# Substitution by substitution: a minibinder for a host attachment protein

The target is a host attachment protein from a Deltaproteobacteria bacterium.

Target sequence: MEKNIGLWVDHSKAYLVTLKAKSETRTRFDAEIDSERTASYGSADRSPEKKVERRRINQLKEWYSELIKAISSADRIYIFGPGKAKNELLIAIEEDEAIASKVVGVEAADAMTENQMAARVRSFYGKEDSMTVPAYRRPPGA

Starting binder sequence: GPADDERRAIAAAKALLRFIYRQFRRYFGGNPEIERIFGRLFRRALLLLSEMEDEYRRRRRRQ

Predicted structure:
Amino acid sequence: MEKNIGLWVDHSKAYLVTLKAKSETRTRFDAEIDSERTASYGSADRSPEKKVERRRINQLKEWYSELIKAISSADRIYIFGPGKAKNELLIAIEEDEAIASKVVGVEAADAMTENQMAARVRSFYGKEDSMTVPAYRRPPGA
Amino acid sequence: GPADDERRAIAAAKALLRFIYRQFRRYFGGNPEIERIFGRLFRRALLLLSEMEDEYRRRRRRQ
């Protein structure tokens, strides 16, 4: 059975909708990413902002690695969300061609409920599966 | 107006890109190296269009 997924993602959470045959499952992920406050001064270096930024970069890398593992078994992947996380995740996905080849869409989306997310995923794959001859049917009355 | 035209152009480009890629995979999916190259181009174009849409939305908020 083909496994089609949609992933709503931002920098703090993600919501995975999995469609397989007549089954739909939903999984939530929460990120652990430090704020940008100056929280650590453990070196003699005069660049405390550099330490916080390096830690945040590593946390984002781990966040995307966790999500990539979660979607790695999908046959098709659709990614959406309100900010830059969707784009950053796509860049991270490009490092693995086996997974990258499964990406069929990336779209901007505002914050939405989990039910709206699932409906968006069903709608996306419904349109994807029904496409035959888009856009060049004659208008009515022509 | 002109702001609505830009939004519609981005949306139309995204729709056309997805359609072209679907047709490519449907009709030309026999050569793995060609699929890899076109797949990368498709995803780079998706990224670009997504960044353009994000920038458009930021400009709208500043007004």
């Amino acid at each position: 059975m083909e496994k089609n997924i949609g992933l709503w993602v931002d920098h703090s959470k993600a919501y995975l909708v999995t469609l397989k045959a007549k089954s739909e499952t939903r999984t939530r992920f929460d990120a652990e990413i430090d704020s940008e406050r100056t929280a650590s001064y453990g070196s003699a270096d005069r660049s405390p902002e550099k330490k916080v930024e390096r830690r945040r970069i590593n946390q984002l890398k781990e966040w995307y690695s966790e999500l990539i593992k979660a979607i790695s078994s999908a046959d098709r992947i659709y990614i959406f969300g309100p900010g830059k996380a969707k784009n950053e995740l796509l860049i991270a996905i490009e490092e693995d061609e086996a997974i990258a080849s499964k990406v069929v869409g990336v779209e901007a989306a505002d914050a939405m409920t989990e039910n709206q997310m699932a409906a968006r995923v069903r709608s996306f794959y419904g349109k994807e599966d029904s496409m035959t001859v888009p856009a060049y049917r004659r208008p009515p009355g022509a | 107006g002109p702001a609505d035209d830009e939004r519609r152009a981005i949306a139309a480009a995204k729709a056309l890109l997805r359609f072209i890629y679907r047709q490519f995979r449907r009709y030309f999916g026999g050569n793995p190296e060609i699929e890899r190259i076109f797949g990368r181009l498709f995803r780079r174009a998706l990224l670009l269009l997504s960044e353009m849409e994000d920038e458009y939305r930021r400009r709208r908020r500043r007004q």

Every structure and binding outcome here is computed, and none has been measured.

## 1. R22→L

R22, in the binder's first helix, forms a salt bridge with target E128 and rests against target M131. With leucine in its place, predicted affinity holds steady.

L22 keeps the M131 contact but cannot pair with a glutamate. The binder also loses R18's salt bridge to target E107 and R25's hydrogen bond to the backbone of target S101. These polar contacts appear dispensable here, but with nothing gained, the starting binder remains the parent sequence.

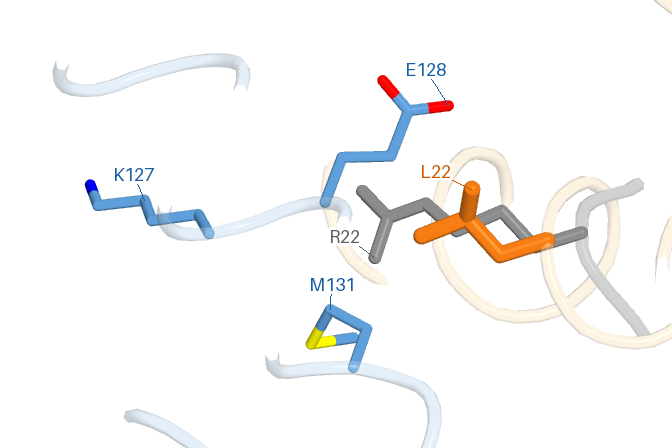
R22→L near target K127, E128 and M131, with the old side chain in gray, the new one in orange and target residues in blue. The close-ups each come from a single predicted structure, whose polar contacts are dashed; only those that persist from model to model count as bonds in the text.

## 2. S50→T and R57→K

In the second helix, S50 hydrogen-bonds to target N87 and R57 pairs with target D110. Predicted affinity rises, and this design becomes the parent sequence.

T50 gives up N87, instead nestling against target K86, V106, E107 and A108 and hydrogen-bonding to the V106 backbone. K57 only brushes target residues 108 to 110, while binder R61 takes over the D110 salt bridge. Binder K14 also bonds to the V106 backbone, and R18 loses target E107. A closer fit along this target strand may help, but neither substitution can be credited individually.

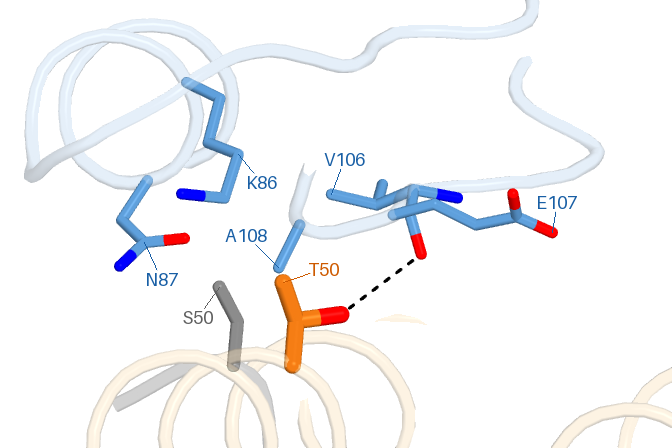
S50→T with target K86, N87, V106, E107 and A108.

## 3. G39→S

G39 sits in the second helix and has no lasting contact with the target. Serine here makes predicted affinity fall.

The new side chain grazes target E97 and S101 without forming a steady bond. Perhaps glycine leaves useful room for the helix to approach, though such light contacts do not settle the matter. The parent sequence keeps G39.

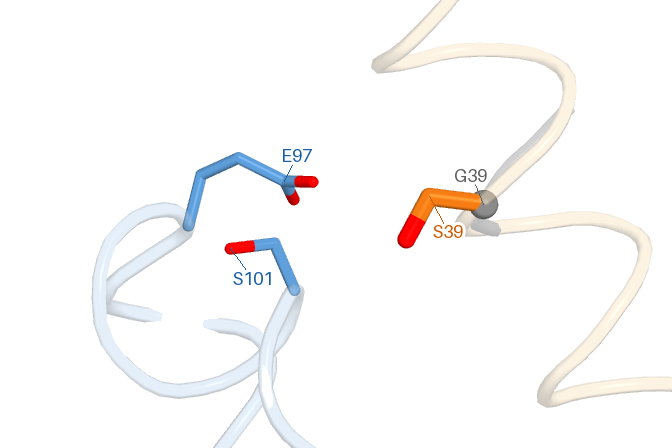
G39→S beside target E97 and S101.

## 4. K14→V, Y21→S, R43→Y and E53→K

In the first helix, K14 bonds to the backbone of target V106 and Y21 skims target S101. In the second, R43 forms salt bridges with target E94 and E97 and bonds to the A100 backbone, while E53 bonds to the backbone of target A108. Predicted affinity falls sharply, and the design is dropped.

No reliable binding arrangement emerges, so there are no new contacts to inspect. Removing arginine from an acidic patch is a plausible cause, but any of these substitutions could contribute.

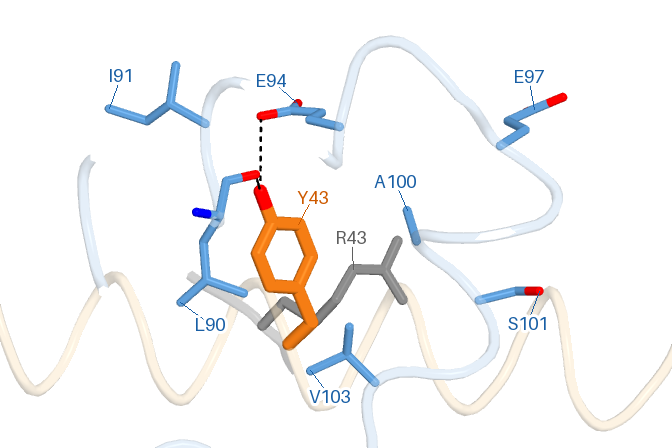
R43→Y among target residues including L90, E94, E97 and A100.

## 5. F19→M

F19, on the first helix, lies against target M131 and V133. The swap leaves predicted affinity about where it was.

M19 makes only glancing contact with target T132 and V133. Methionine is still hydrophobic, and the result suggests that close aromatic packing is not essential at this spot. F19 stays in the parent sequence.

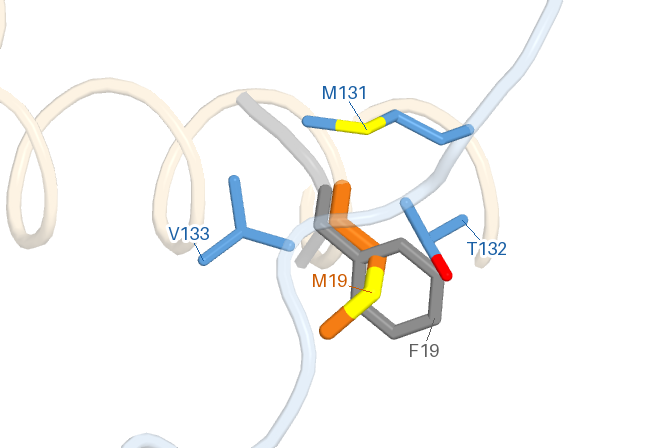
F19→M next to target M131, T132 and V133.

## 6. E51→K and D54→N

Both acidic residues belong to the second helix, where E51 lightly touches target N87 and D54 forms a salt bridge with target K86. A steep fall in predicted affinity follows, and neither substitution is kept.

The binder can no longer be placed with confidence. Together, the changes remove K86's charged partner and add positive charge nearby, a likely mismatch whose two parts cannot be separated here.

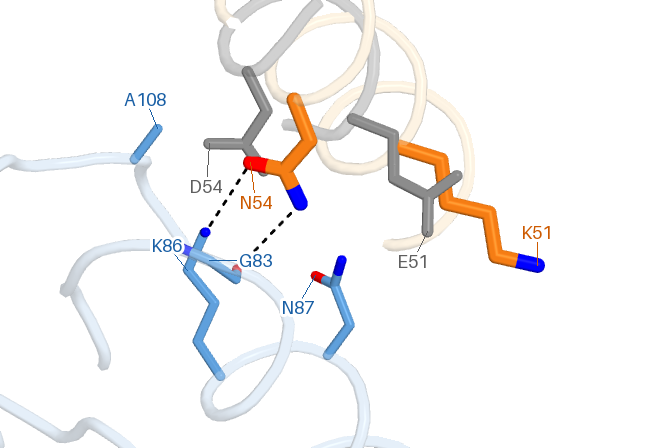
D54→N and E51→K near target G83, K86, N87 and A108.

## 7. K14→Q

In the parent sequence, K14 donates a hydrogen bond to the backbone of target V106. Glutamine makes no appreciable difference to predicted affinity.

Q14 only skims target V106 and E107. Meanwhile, binder R18 regains its salt bridge to E107 and binder L46 settles against V106, which may offset the lost bond. The parent sequence is unchanged.

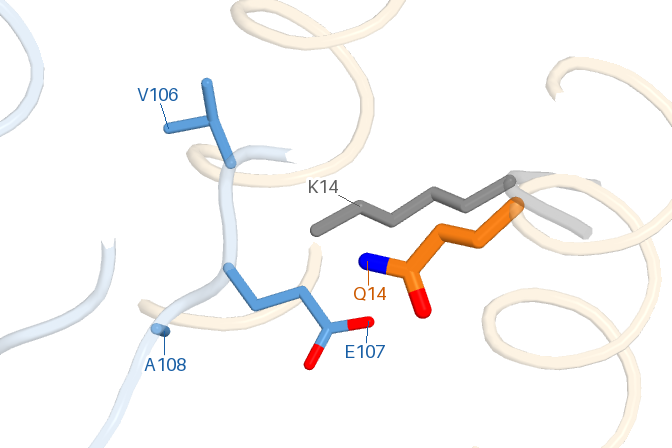
K14→Q alongside target V106, E107 and A108.

## 8. R18→V and L47→W

R18, in the first helix, leans on target F124 and pairs with target E128. L47, in the second, fits against target N87 and L90. Predicted affinity plunges, so the pair is discarded.

The modelled complex is too uncertain to read. Valine lacks arginine's reach and charge, while tryptophan may be too bulky to lie against the target helix. Either or both could be responsible.

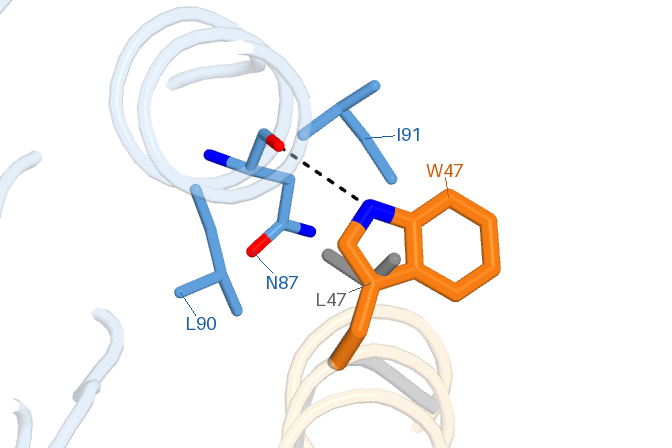
L47→W facing target N87, L90 and I91.

## 9. R62→A

R62 lies near the end of the second helix, without a steady partner on the target. Predicted affinity is essentially unchanged.

Alanine makes no lasting contact either, as expected for a position outside the interface. The parent sequence retains R62.

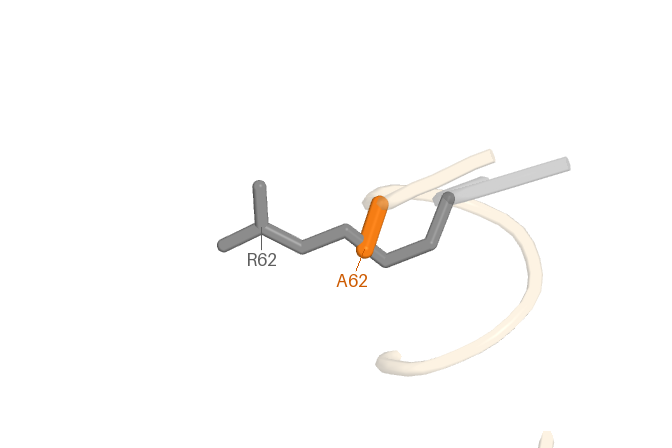
R62→A, with no target residue close enough to draw.

## 10. R22→E and R61→I

R22 now rests on target M131, near the similarly charged target R76, and R61 pairs with target D110. This design shows a large fall in predicted affinity and is set aside.

E22 lands close to target E128, putting negative charges together, and I61 has no steady target contact. Binder F19 also lets go of target V133, and R25 loses its bond to target S101. Since neutral leucine is tolerated at position 22, repulsion is a better suspect than the absence of arginine there, although the lost D110 bridge may matter too.

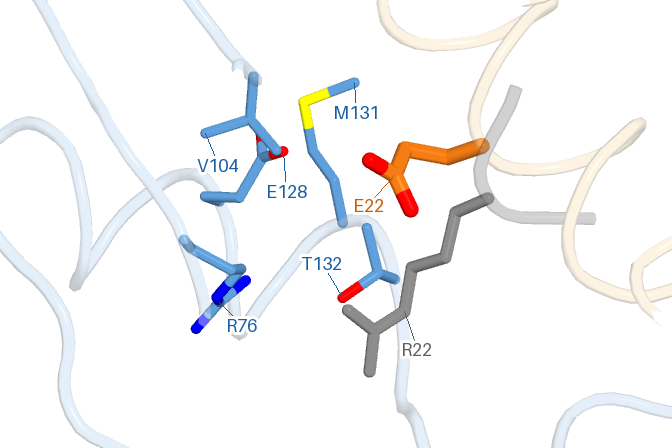
R22→E among target residues including R76, E128 and M131.

## 11. R43→M

R43 lies against target E94 and A100, pairing with E94 and E97 and hydrogen-bonding to the A100 backbone. This single substitution makes predicted affinity fall dramatically.

No dependable complex is predicted. Methionine offers a long, flexible chain but has neither a positive charge nor a side-chain hydrogen-bond donor, so arginine's charged tip is probably what this patch needs. That also fits design 4, which put tyrosine here. R43 stays.

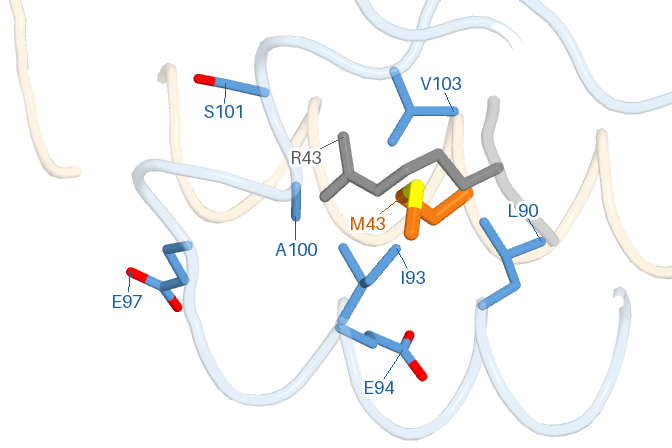
R43→M surrounded by target residues including L90, E94, E97 and A100.

## 12. K14→Q, L17→A, R40→K and E53→Q

K14 bonds to the backbone of target V106, while L17, also in the first helix, makes no steady target contact. In the second helix, R40 pairs with target E97, and E53 lies against target A108 and bonds to its backbone. Predicted affinity rises, making this the new parent sequence.

Q53 preserves both interactions with A108. Q14 grazes target V106 and E107, A17 stays clear of the target, and K40 brushes target E94. As in design 7, binder R18 recovers target E107 and L46 meets V106.

K14→Q alone made little difference, so the gain probably involves the other substitutions. Removing a negative charge near target E107 and D110 is one possible explanation, but E53→Q is not tested separately.

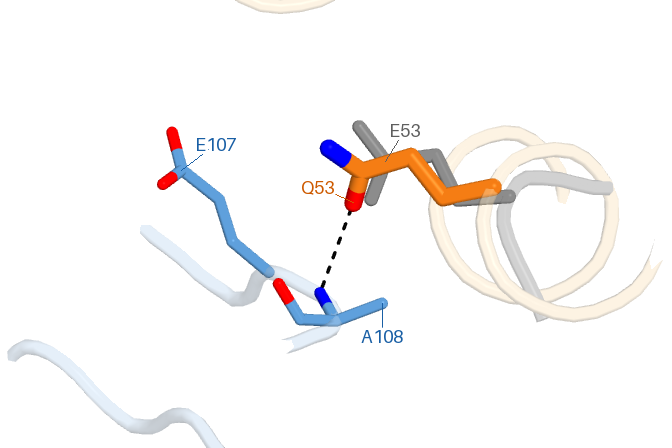
E53→Q beside target E107 and A108.

## 13. Q53→F

Q53 sits against target A108 and hydrogen-bonds to its backbone. With phenylalanine, predicted affinity falls a long way.

The prediction cannot settle on a trustworthy bound structure. Glutamate and glutamine can both hydrogen-bond here, whereas a bulky aromatic ring cannot and may crowd the backbone. The parent sequence keeps Q53.

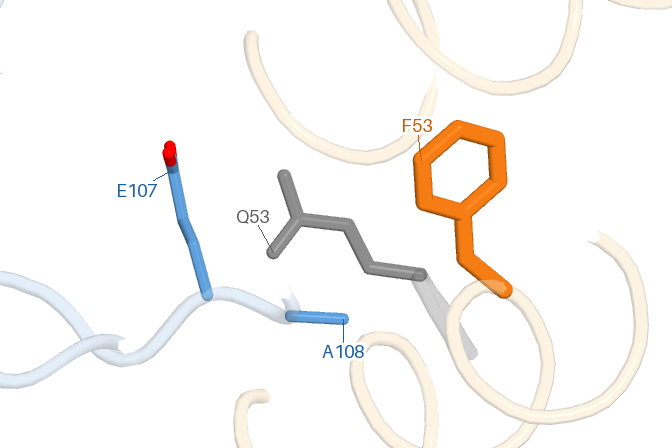
Q53→F with target E107 and A108.

## 14. L16→D, F42→H, T50→A and E51→R

L16, in the first helix, has no regular contact with the target. F42, in the second, rests on target V104. T50 touches target K86, E107 and A108 and bonds to the V106 backbone, and E51 skims target N87. Predicted affinity falls, and the design goes no further.

D16 remains off the interface, H42 only grazes target V103, and R51 brushes target N87 and I91. A50 touches V106 but has no hydroxyl to bond with. Weaker packing at 42 and the missing bond at 50 are reasonable suspects, though neither is isolated.

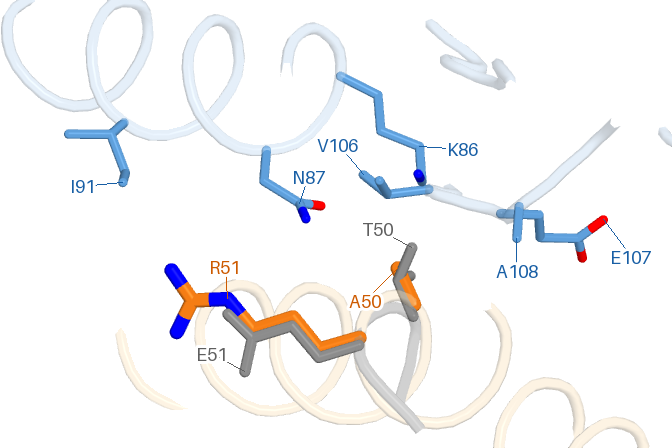
T50→A and E51→R near target residues including K86, N87, I91 and V106.

## 15. T50→S

T50 fits against target K86, E107 and A108, with a hydrogen bond to the V106 backbone. Restoring the original serine makes predicted affinity rise, and the parent sequence adopts it.

S50 bonds to target N87 again while touching V106, and binder K40 gains a salt bridge to target E94. The smaller side chain may let the helix seat better. Design 2 gained with the opposite substitution, so either R57→K drove that result or the preference at 50 depends on the surrounding sequence.

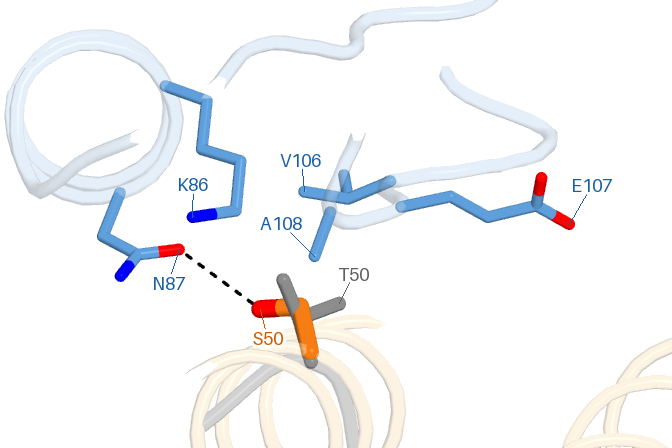
T50→S amid target K86, N87, V106, E107 and A108.

## 16. G30→V and F42→H

G30 lies in the loop between the binder's helices, with no steady target contact, and F42 lies against target V104. Predicted affinity falls heavily, so both original residues stay.

V30 makes no lasting contact, and H42 still meets V104. Binder Y21 and F24 pick up target V104 and S101, respectively, while binder R18, F19 and R36 lose their respective contacts with target E107, M131 and E97. Valine might strain a turn that suits glycine, or histidine might be too polar for this site. Both designs carrying H42 lose ground, but each includes other changes.

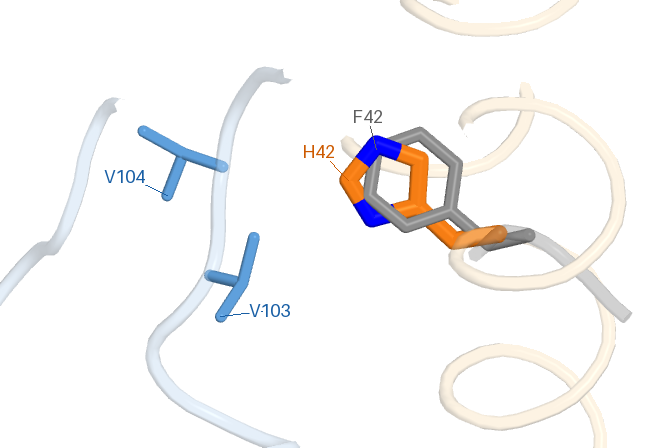
F42→H against target V103 and V104.

## 17. I20→F

I20 belongs to the first helix and makes no sustained contact with the target. The result is a large fall in predicted affinity.

F20 has no steady target contact either, yet the binder shifts, and R18 loses its hold on target E107, F124 and E128. The larger ring may disturb packing within the binder, displacing residues that do reach the target. I20 is retained.

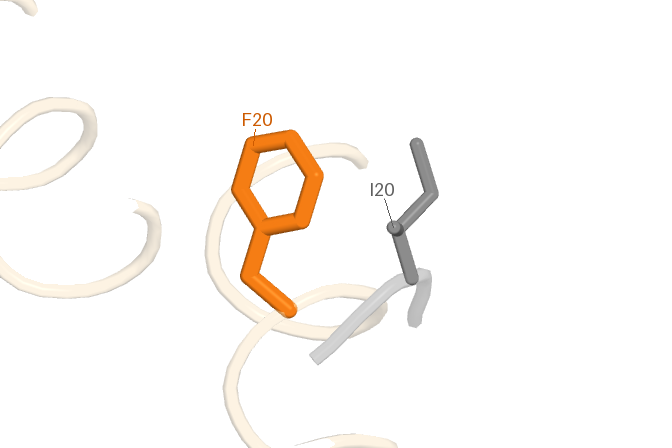
I20→F, with the old binder laid onto the new pose and no target residue near enough to draw.

## 18. L16→N

L16, also on the first helix, has no steady target partner. Predicted affinity stays level with asparagine.

N16 likewise remains outside the interface, and this position seems able to accept a neutral polar side chain. The parent sequence is left as it is.

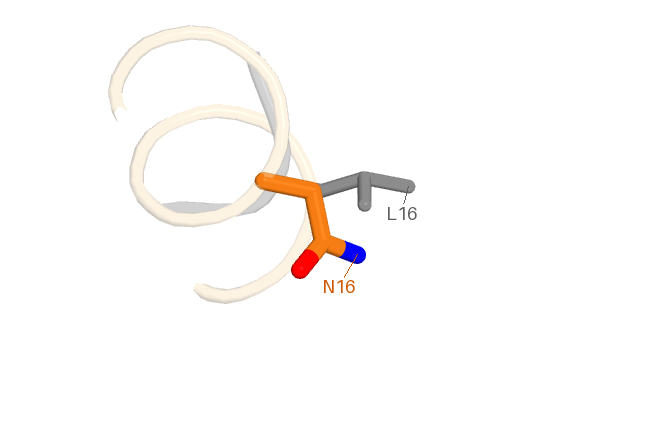
L16→N, with no target residue within drawing range.

## What this target wants from a binder

The best binder overall is design 15: GPADDERRAIAAAQALARFIYRQFRRYFGGNPEIERIFGKLFRRALLLLSEMQDEYKRRRRRQ

It differs from the start by K14→Q, L17→A, R40→K, E53→Q and R57→K. Its predicted affinity is much higher, and its interface is modelled with confidence.

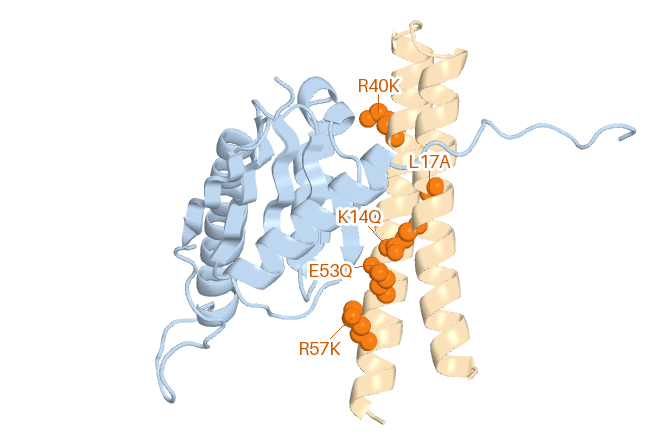
The whole final complex, with the target in pale blue, the binder in pale orange and side chains that differ from the start as orange spheres.

The predictions favor a binder whose second helix carries most of the interface. The clearest preferences, each backed by a single substitution, are arginine at 43 for target E94, E97 and the A100 backbone, and a polar hydrogen-bonding side chain at 53, such as glutamine, for the A108 backbone. In this sequence, position 50 does best with a small serine that reaches target N87.

Other preferences rest on modelled contacts or combined substitutions. Hydrophobic F42, L46 and L47 cover target V104, V106 and L90, respectively, while acidic D54 meets target K86 and basic K40 meets target E94. On the first helix, R18 spans target E107 and E128 and rests on F124. Binder positions 14, 16, 19, 22 and 62 each tolerate at least one alternative.

The predictions argue against removing the charge at 43, placing phenylalanine at 20 or 53, or putting serine at 39. More tentatively, they favor avoiding an acid at 22, histidine at 42, tryptophan at 47, valine in place of the loop's G30, and a loss of negative charge around 51 and 54.